Designing a helical minibinder against Dielma fastidiosa lactoylglutathione lyase

This site on lactoylglutathione lyase from Dielma fastidiosa is chemically awkward. It consists mostly of loops and helix surfaces bearing carboxylates, lysines and small residues that leave the backbone exposed. Water already serves such groups well, so a binder has to compensate for the solvent it displaces.

Target sequence: MKISNVGMYVNDLEGAKEFFMTTFDAQIHDIYEEDNGFKSYILKFDEGPKLELMNKPEIVDIKKDRNQAGLIHICLKVDSLEKLNEVITKFKASGYEILYEPATVGGKEVRAITFEDNILEVSA

Starting binder, 68 residues: SEKRREAQDEKIRKILEEQREKFERGEVSEEKHAILRKLLKEAEDRRLRNAIQRLLARLVAALAAQAQ

Co-folded model of the target and the binder:
Amino acid sequence: MKISNVGMYVNDLEGAKEFFMTTFDAQIHDIYEEDNGFKSYILKFDEGPKLELMNKPEIVDIKKDRNQAGLIHICLKVDSLEKLNEVITKFKASGYEILYEPATVGGKEVRAITFEDNILEVSA
Amino acid sequence: SEKRREAQDEKIRKILEEQREKFERGEVSEEKHAILRKLLKEAEDRRLRNAIQRLLARLVAALAAQAQ
């Protein structure tokens, strides 16, 4: 048994898709559209589960609480410390809030608040 | 005050739209990056801050492509 897909609603579907494609080289696996206004991109990475980004008219856009119950982050694994450092540099330059990184806490991982205030981890 | 903060954010929205249009016309530079970073620092509304970060991320990707 393995996780096939992780899904998330996003407010700016095109922006979220662009974020994963430009930052992590994700590729579009599928596109879905329904007459009721639902749309999704299924993104694939080199390995592991796919990421489904979704939008529909009924989604609720409220401020996220870092302590809210439920799914809080995904962690993306990159091939090297060099790639991890590239991601960290991009996050800082994009104005995302770094919660921790190797330079502050050691190790081989960054945790950040990124697009639409979603928490991501990236590890080497 | 709330009224001052809303007026500031409205000014920032206008500048952001101008910067987005310039980006779409191919104006990509470190000076534009600095402008957007200043807007982000001053913006208070959550959706406005997210919109600035989105344009920052696009600009960062474009600057990286130019360096190659």

All structures and binding effects here are computed, and none has been checked by experiment.

In the starting model, the binder's second helix offers His33 and Arg37 to the backbone of target Ala93 and Lys92, respectively, and lays Leu40 against target Gly95. On its third helix, Arg46 and Arg47 pair with target Asp61, Arg54 with target Asp12, and Arg58 with target Glu18. Binder Gln53, Leu56 and Val60 line the target stretch from Lys90 to Tyr96. Each design mutates the running best, initially this starting binder.

1. Asn50His + Gln53Ser + Val60Gln is predicted to be strongly deleterious. Binder Asn50 only grazes the target, but Gln53 hydrogen-bonds to the backbone of target Gly95, and Val60 rests against target Lys90 and Ala93. Serine may be too short for that bond, and glutamine too polar to replace valine. The mutant has no reliable binding pose, so the cause stays open, and the starting binder remains the running best.

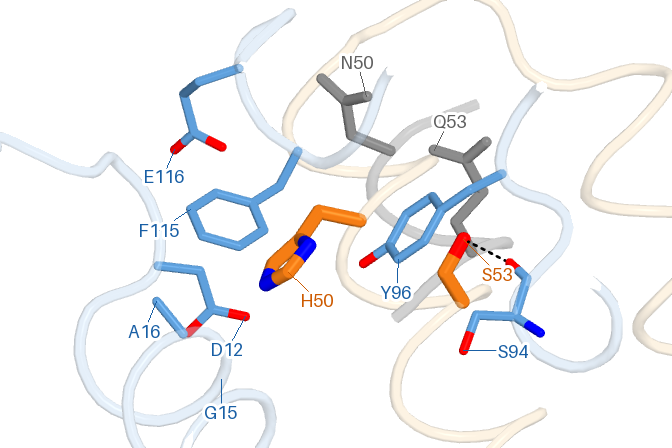
Gln53Ser and Asn50His near target Tyr96 and Glu116, with old side chains in gray, new ones in orange and target residues in blue. The close-ups each come from a single predicted structure, whose polar contacts are dashed; the discussion ignores those that don't recur across predictions.

2. Asn50Trp is predicted to be beneficial. Where asparagine scarcely reaches target Glu116 and Asp117, tryptophan lies against them and target Asn11, and hydrogen-bonds to Asp117. Binder Arg47 also gains a hydrogen bond to target Asn11. The indole probably suits this polar patch because it combines a broad surface with an NH donor. Trp50 is carried forward.

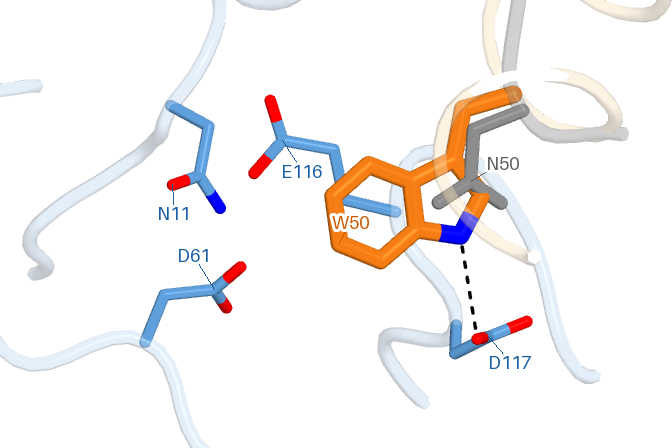
Asn50Trp with target Asn11, Asp61, Glu116 and Asp117.

3. For Leu56Thr + Ala57Leu + Arg58Glu, the predicted effect is severely deleterious. Binder Leu56 sits against target Ser94, which Ala57 just brushes, while Arg58 lightly touches target Glu18. The mutant cannot be placed with confidence. A glutamate facing Glu18 could be repelled, and leucine at 57 could crowd the interface, but neither effect is isolated.

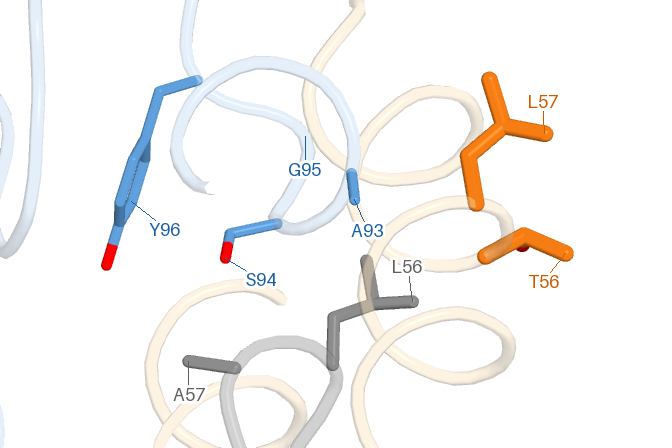
Leu56Thr and Ala57Leu, overlaid on the earlier design's pose, beside target Ala93, Ser94, Gly95 and Tyr96.

4. Glu17Ala is predicted to be essentially neutral. This position is on the binder's first helix, and neither side chain keeps any contact with the target, which fits the lack of effect. The running best retains Glu17.

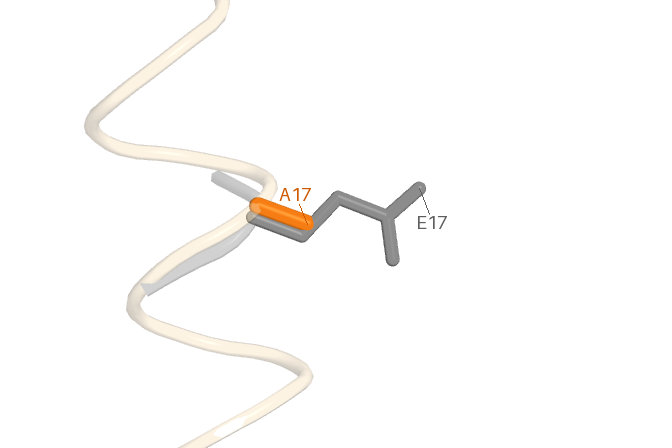
Glu17Ala, with no target residue near enough to draw.

5. Arg4Glu + Arg37Lys + Ala61Val comes out as beneficial in the prediction. Binder position 4 has no steady contact either way, and Lys37 preserves the arginine's hydrogen bond to the backbone of target Lys92. Binder Val61 just reaches target Thr22, which alanine does not. That slight nonpolar contact might help, but hardly explains the gain, and no mutation can be credited alone. All three enter the running best.

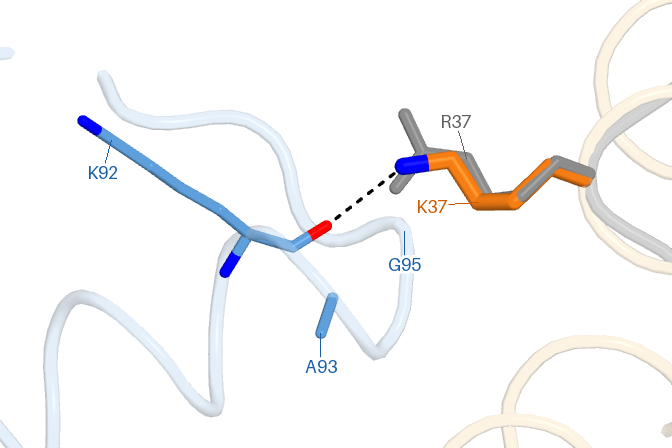
Arg37Lys beside target Lys92, Ala93 and Gly95.

6. Arg47Glu + Leu56Ile + Val61Ala is predicted to be highly deleterious. Binder Arg47 hydrogen-bonds to target Asn11 and forms a salt bridge with target Asp61; glutamate instead brings like charge close to that aspartate. Ile56 still meets target Ser94, while Ala61 gives up target Thr22. Elsewhere, binder Lys37 and Gln53 lose their bonds to the target backbone, Arg54 leaves target Gly15, and Arg46 approaches the positive target Lys64. The charge reversal is a plausible source of this widespread disturbance.

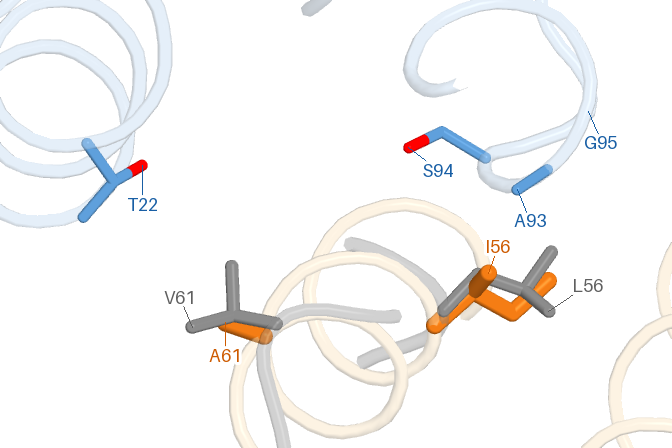
Leu56Ile and Val61Ala with target Thr22, Ala93, Ser94 and Gly95.

7. A large deleterious effect is predicted for Leu40Phe + Arg47Phe + Arg54Gln. The design removes binder Arg47 from target Asn11 and Asp61, neutralizes the Arg54 that bridges target Asp12 and Glu18, and enlarges the residue lying over target Gly95. No dependable pose emerges. Lost charge pairing is a reasonable explanation, though crowding at position 40 may contribute.

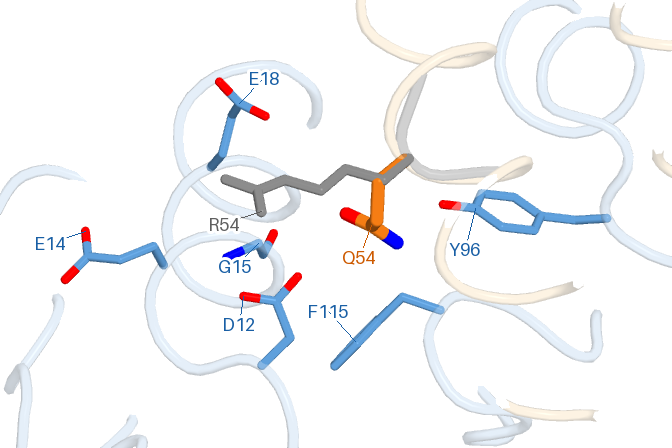
Arg54Gln, superimposed on the earlier design's pose, near target Asp12, Gly15 and Glu18.

8. Lys37Tyr + Arg46Leu + Arg47Phe is predicted to be strongly deleterious. The binder arginines that pair with target Asp61 become hydrophobic, and a bulky ring replaces the lysine bonded to the backbone of target Lys92. Covering a carboxylate without supplying a polar partner should be costly, although the modelled complex is too uncertain to show this.

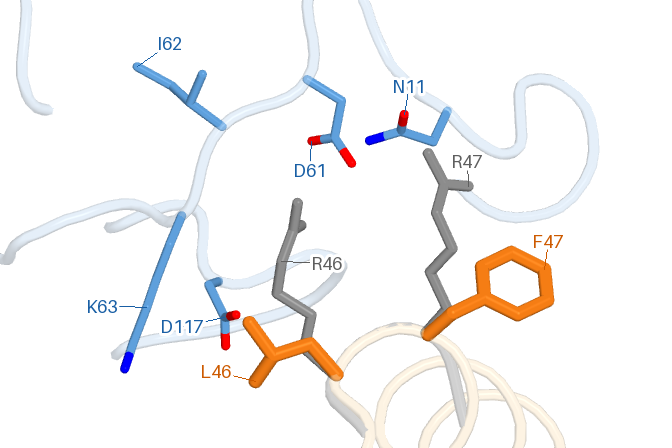
Arg46Leu and Arg47Phe, laid onto the earlier design's pose, with target Asn11, Asp61 and Lys63.

9. With Leu56Tyr + Arg58Trp + Val61Ala, the prediction is sharply deleterious. In the running best, binder Leu56 meets target Ser94, Arg58 lies along target Glu18 in a salt bridge, and Val61 skims target Thr22. The mutant finds no convincing placement. Tyrosine may be too large for its position, and tryptophan cannot supply the charge, but their shares are unknown.

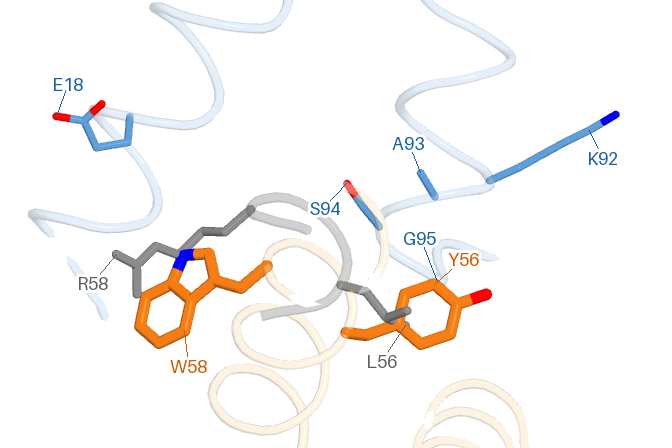
Leu56Tyr and Arg58Trp near target Glu18, Ala93 and Ser94.

10. Gln8Met is predicted to be highly deleterious. Neither residue at this first-helix position holds a target contact. Elsewhere, binder Arg47 no longer rests against target Asn11, nor Arg58 against target Glu18. The effect may be indirect, but the contacts do not explain its size.

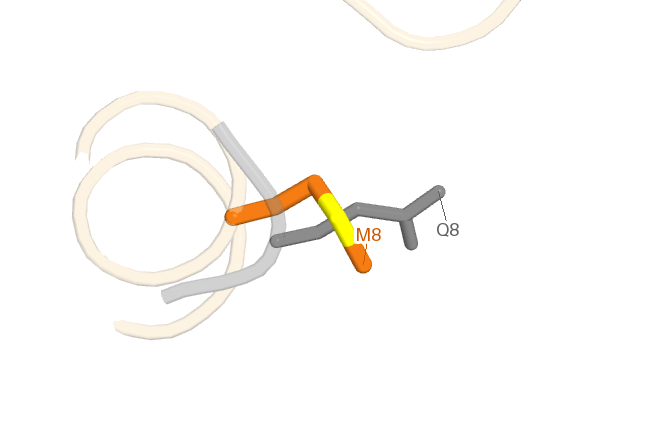
Gln8Met, with no target residue within drawing distance.

11. The single mutation His33Asn has a severely deleterious predicted effect. Binder His33 leans on target Ala93 and hydrogen-bonds to its backbone, and with asparagine the binder has no well-defined pose. Asparagine can also donate a hydrogen bond, so the reach and flat surface of the imidazole probably matter as well.

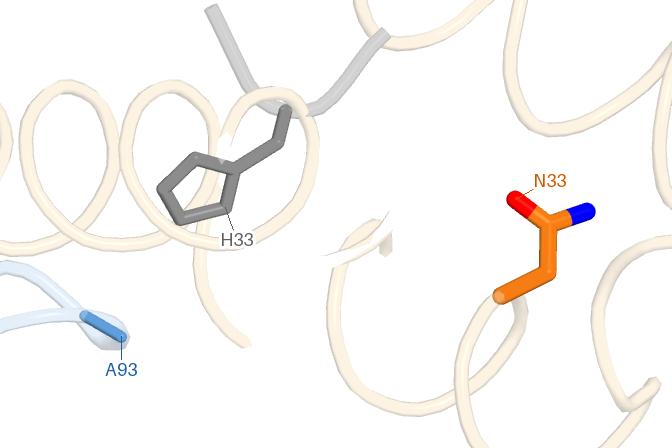
His33Asn, overlaid on the earlier design's pose, next to target Ala93.

12. Arg47Ser is predicted to be strongly deleterious. Serine keeps no steady target contact, forfeiting the salt bridge to target Asp61 and the hydrogen bond and close contact with target Asn11. This design isolates binder position 47, and suggests that it needs a long, positively charged donor to span those target loops.

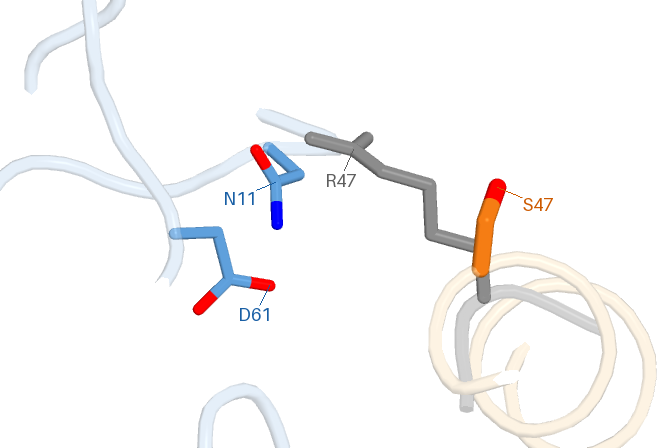
Arg47Ser with target Asn11 and Asp61.

13. Arg46Leu + Arg47Glu + Arg58Phe is computed to be deleterious by a wide margin. It strips out the binder's salt bridges to target Asp61 and the one from Arg58 to target Glu18, and introduces a carboxylate where Arg47 faced Asp61. No trustworthy pose results, as might be expected from a poor charge match with this acidic surface.

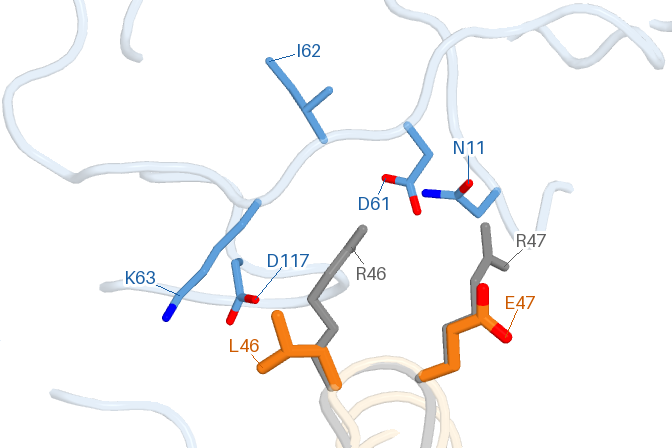
Arg46Leu and Arg47Glu, superimposed on the earlier design's pose, near target Asn11, Asp61 and Lys63.

14. Glu17Ala + Lys37Met + Ala57Gly is predicted to be beneficial. Binder position 37 trades its hydrogen bond to the backbone of target Lys92 for contact with target Gly95, whose lack of a side chain may let methionine lie close. Gly57 still brushes target Ser94 but loses alanine's faint contact with target Tyr96. Ala17 makes no steady contact and was neutral alone, so the gain more likely comes from position 37, position 57 or both. The running best takes all three mutations.

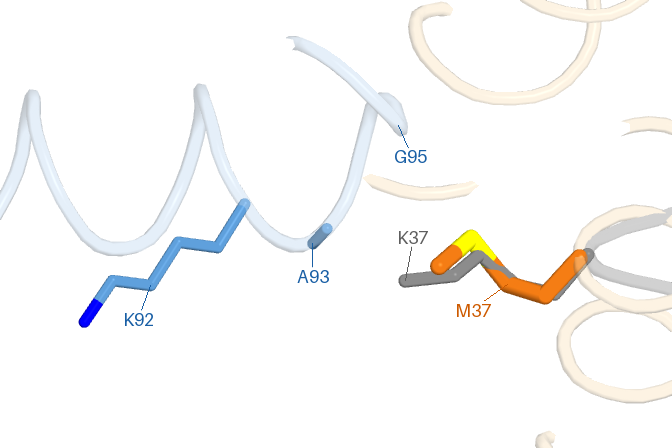
Lys37Met beside target Lys92, Ala93 and Gly95.

15. For Trp50Tyr, a strongly deleterious effect is predicted. Tyrosine still lies against target Glu116 and Asp117 and hydrogen-bonds to Asp117, but it loses contact with target Asn11. Binder Arg47 also loses its bond to Asn11, and Arg58 leaves target Glu18, although Arg46 gains a bond to the backbone of target Asp61. The larger indole seems to matter for covering Asn11 and perhaps for positioning Arg47.

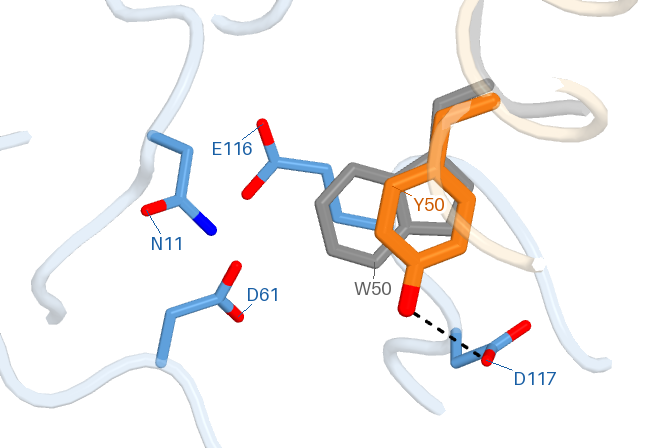
Trp50Tyr among target Asn11, Asp61, Glu116 and Asp117.

16. Gln53Leu is predicted to be deleterious. Leucine fits against target Gly95 and Tyr96 but cannot reproduce glutamine's hydrogen bond to the Gly95 backbone, and binder Arg58 loses contact with target Glu18. Nonpolar contact apparently does not make up for leaving that backbone group without its partner.

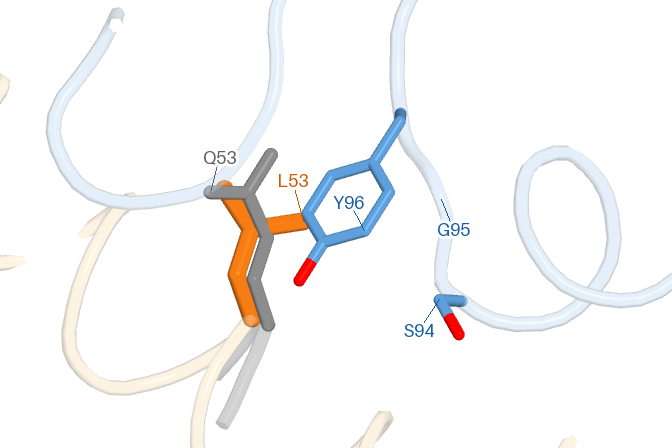
Gln53Leu with target Ser94, Gly95 and Tyr96.

17. Arg47His + Leu56Tyr + Val61His is highly deleterious in the prediction. Histidine is shorter than arginine and mostly uncharged, making it an unlikely substitute beside target Asn11 and Asp61. Rings also replace the aliphatic binder residues resting on target Ser94 and Thr22. The mutant's placement is uncertain, and these effects cannot be separated.

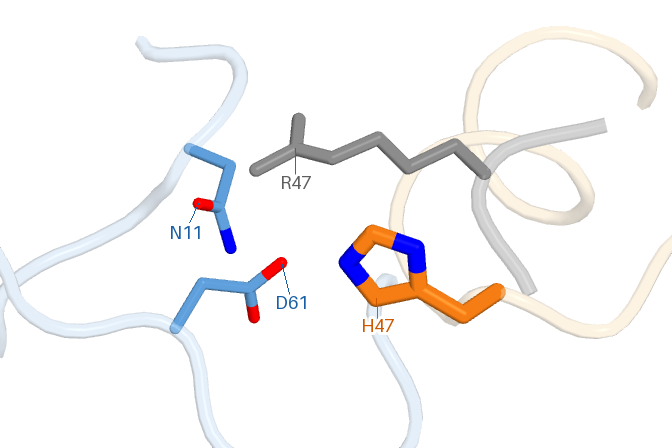
Arg47His, laid onto the earlier design's pose, near target Asn11 and Asp61.

18. Arg58Trp + Val60Thr + Val61Phe is predicted to be deleterious. The new side chains meet the same target residues as the old ones, Glu18, Ala93 and Thr22 respectively, but binder Arg54 loses its salt bridge to Glu18. With Arg58 also gone, that carboxylate may be covered without a compensating charge. The running best is unchanged.

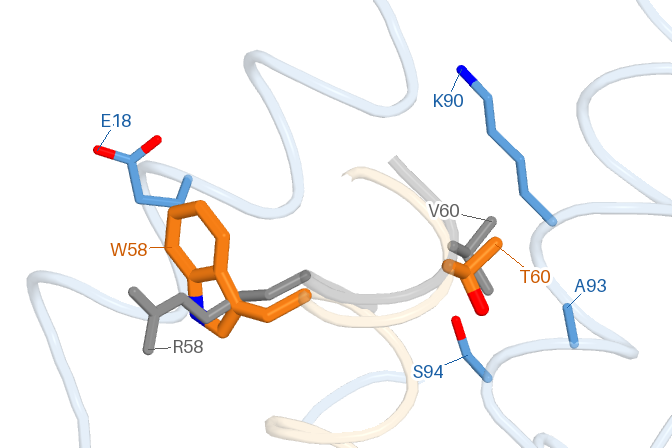
Val60Thr and Arg58Trp with target Glu18, Lys90, Ala93 and Ser94.

The overall best is design 14, which is predicted to be a large improvement on the start and carries Arg4Glu + Glu17Ala + Arg37Met + Asn50Trp + Ala57Gly + Ala61Val. Its interface is modelled with confidence.

Final binder: SEKEREAQDEKIRKILAEQREKFERGEVSEEKHAILMKLLKEAEDRRLRWAIQRLLGRLVVALAAQAQ

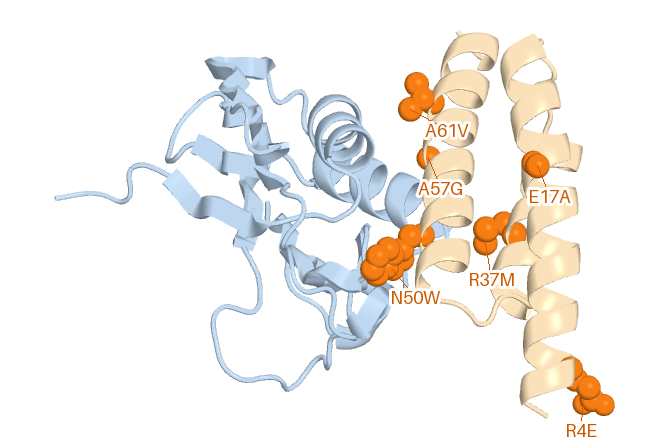
The whole final complex, with the target in pale blue, the binder in pale orange and side chains that differ from the start as orange spheres.

The predictions favor a binder that meets this polar surface with well-placed donors and positive charge. Single mutations give the clearest support to four binder positions: tryptophan at 50, covering target Asn11, Glu116 and Asp117; arginine at 47, linking target Asn11 and Asp61; and histidine at 33 and glutamine at 53, bonding to the backbone of target Ala93 and Gly95.

Evidence from combined mutations is less direct. It favors keeping binder arginines at 46, 54 and 58, opposite target Asp61, Asp12 and Glu18. It also favors aliphatic side chains against the target's small residues, with binder Met37 and Leu40 over Gly95, Leu56 on Ser94, Val60 on Ala93 and Val61 on Thr22, and a small residue at binder position 57.

The predictions discourage acidic residues facing the target's carboxylates, hydrophobic replacements for the binder's third-helix arginines or Gln53, and smaller substitutes at 33, 47 or 50. Designs with tyrosine at 56 also fare poorly, though always alongside other mutations. Even positions away from the interface need checking, as the predicted cost of Gln8Met shows.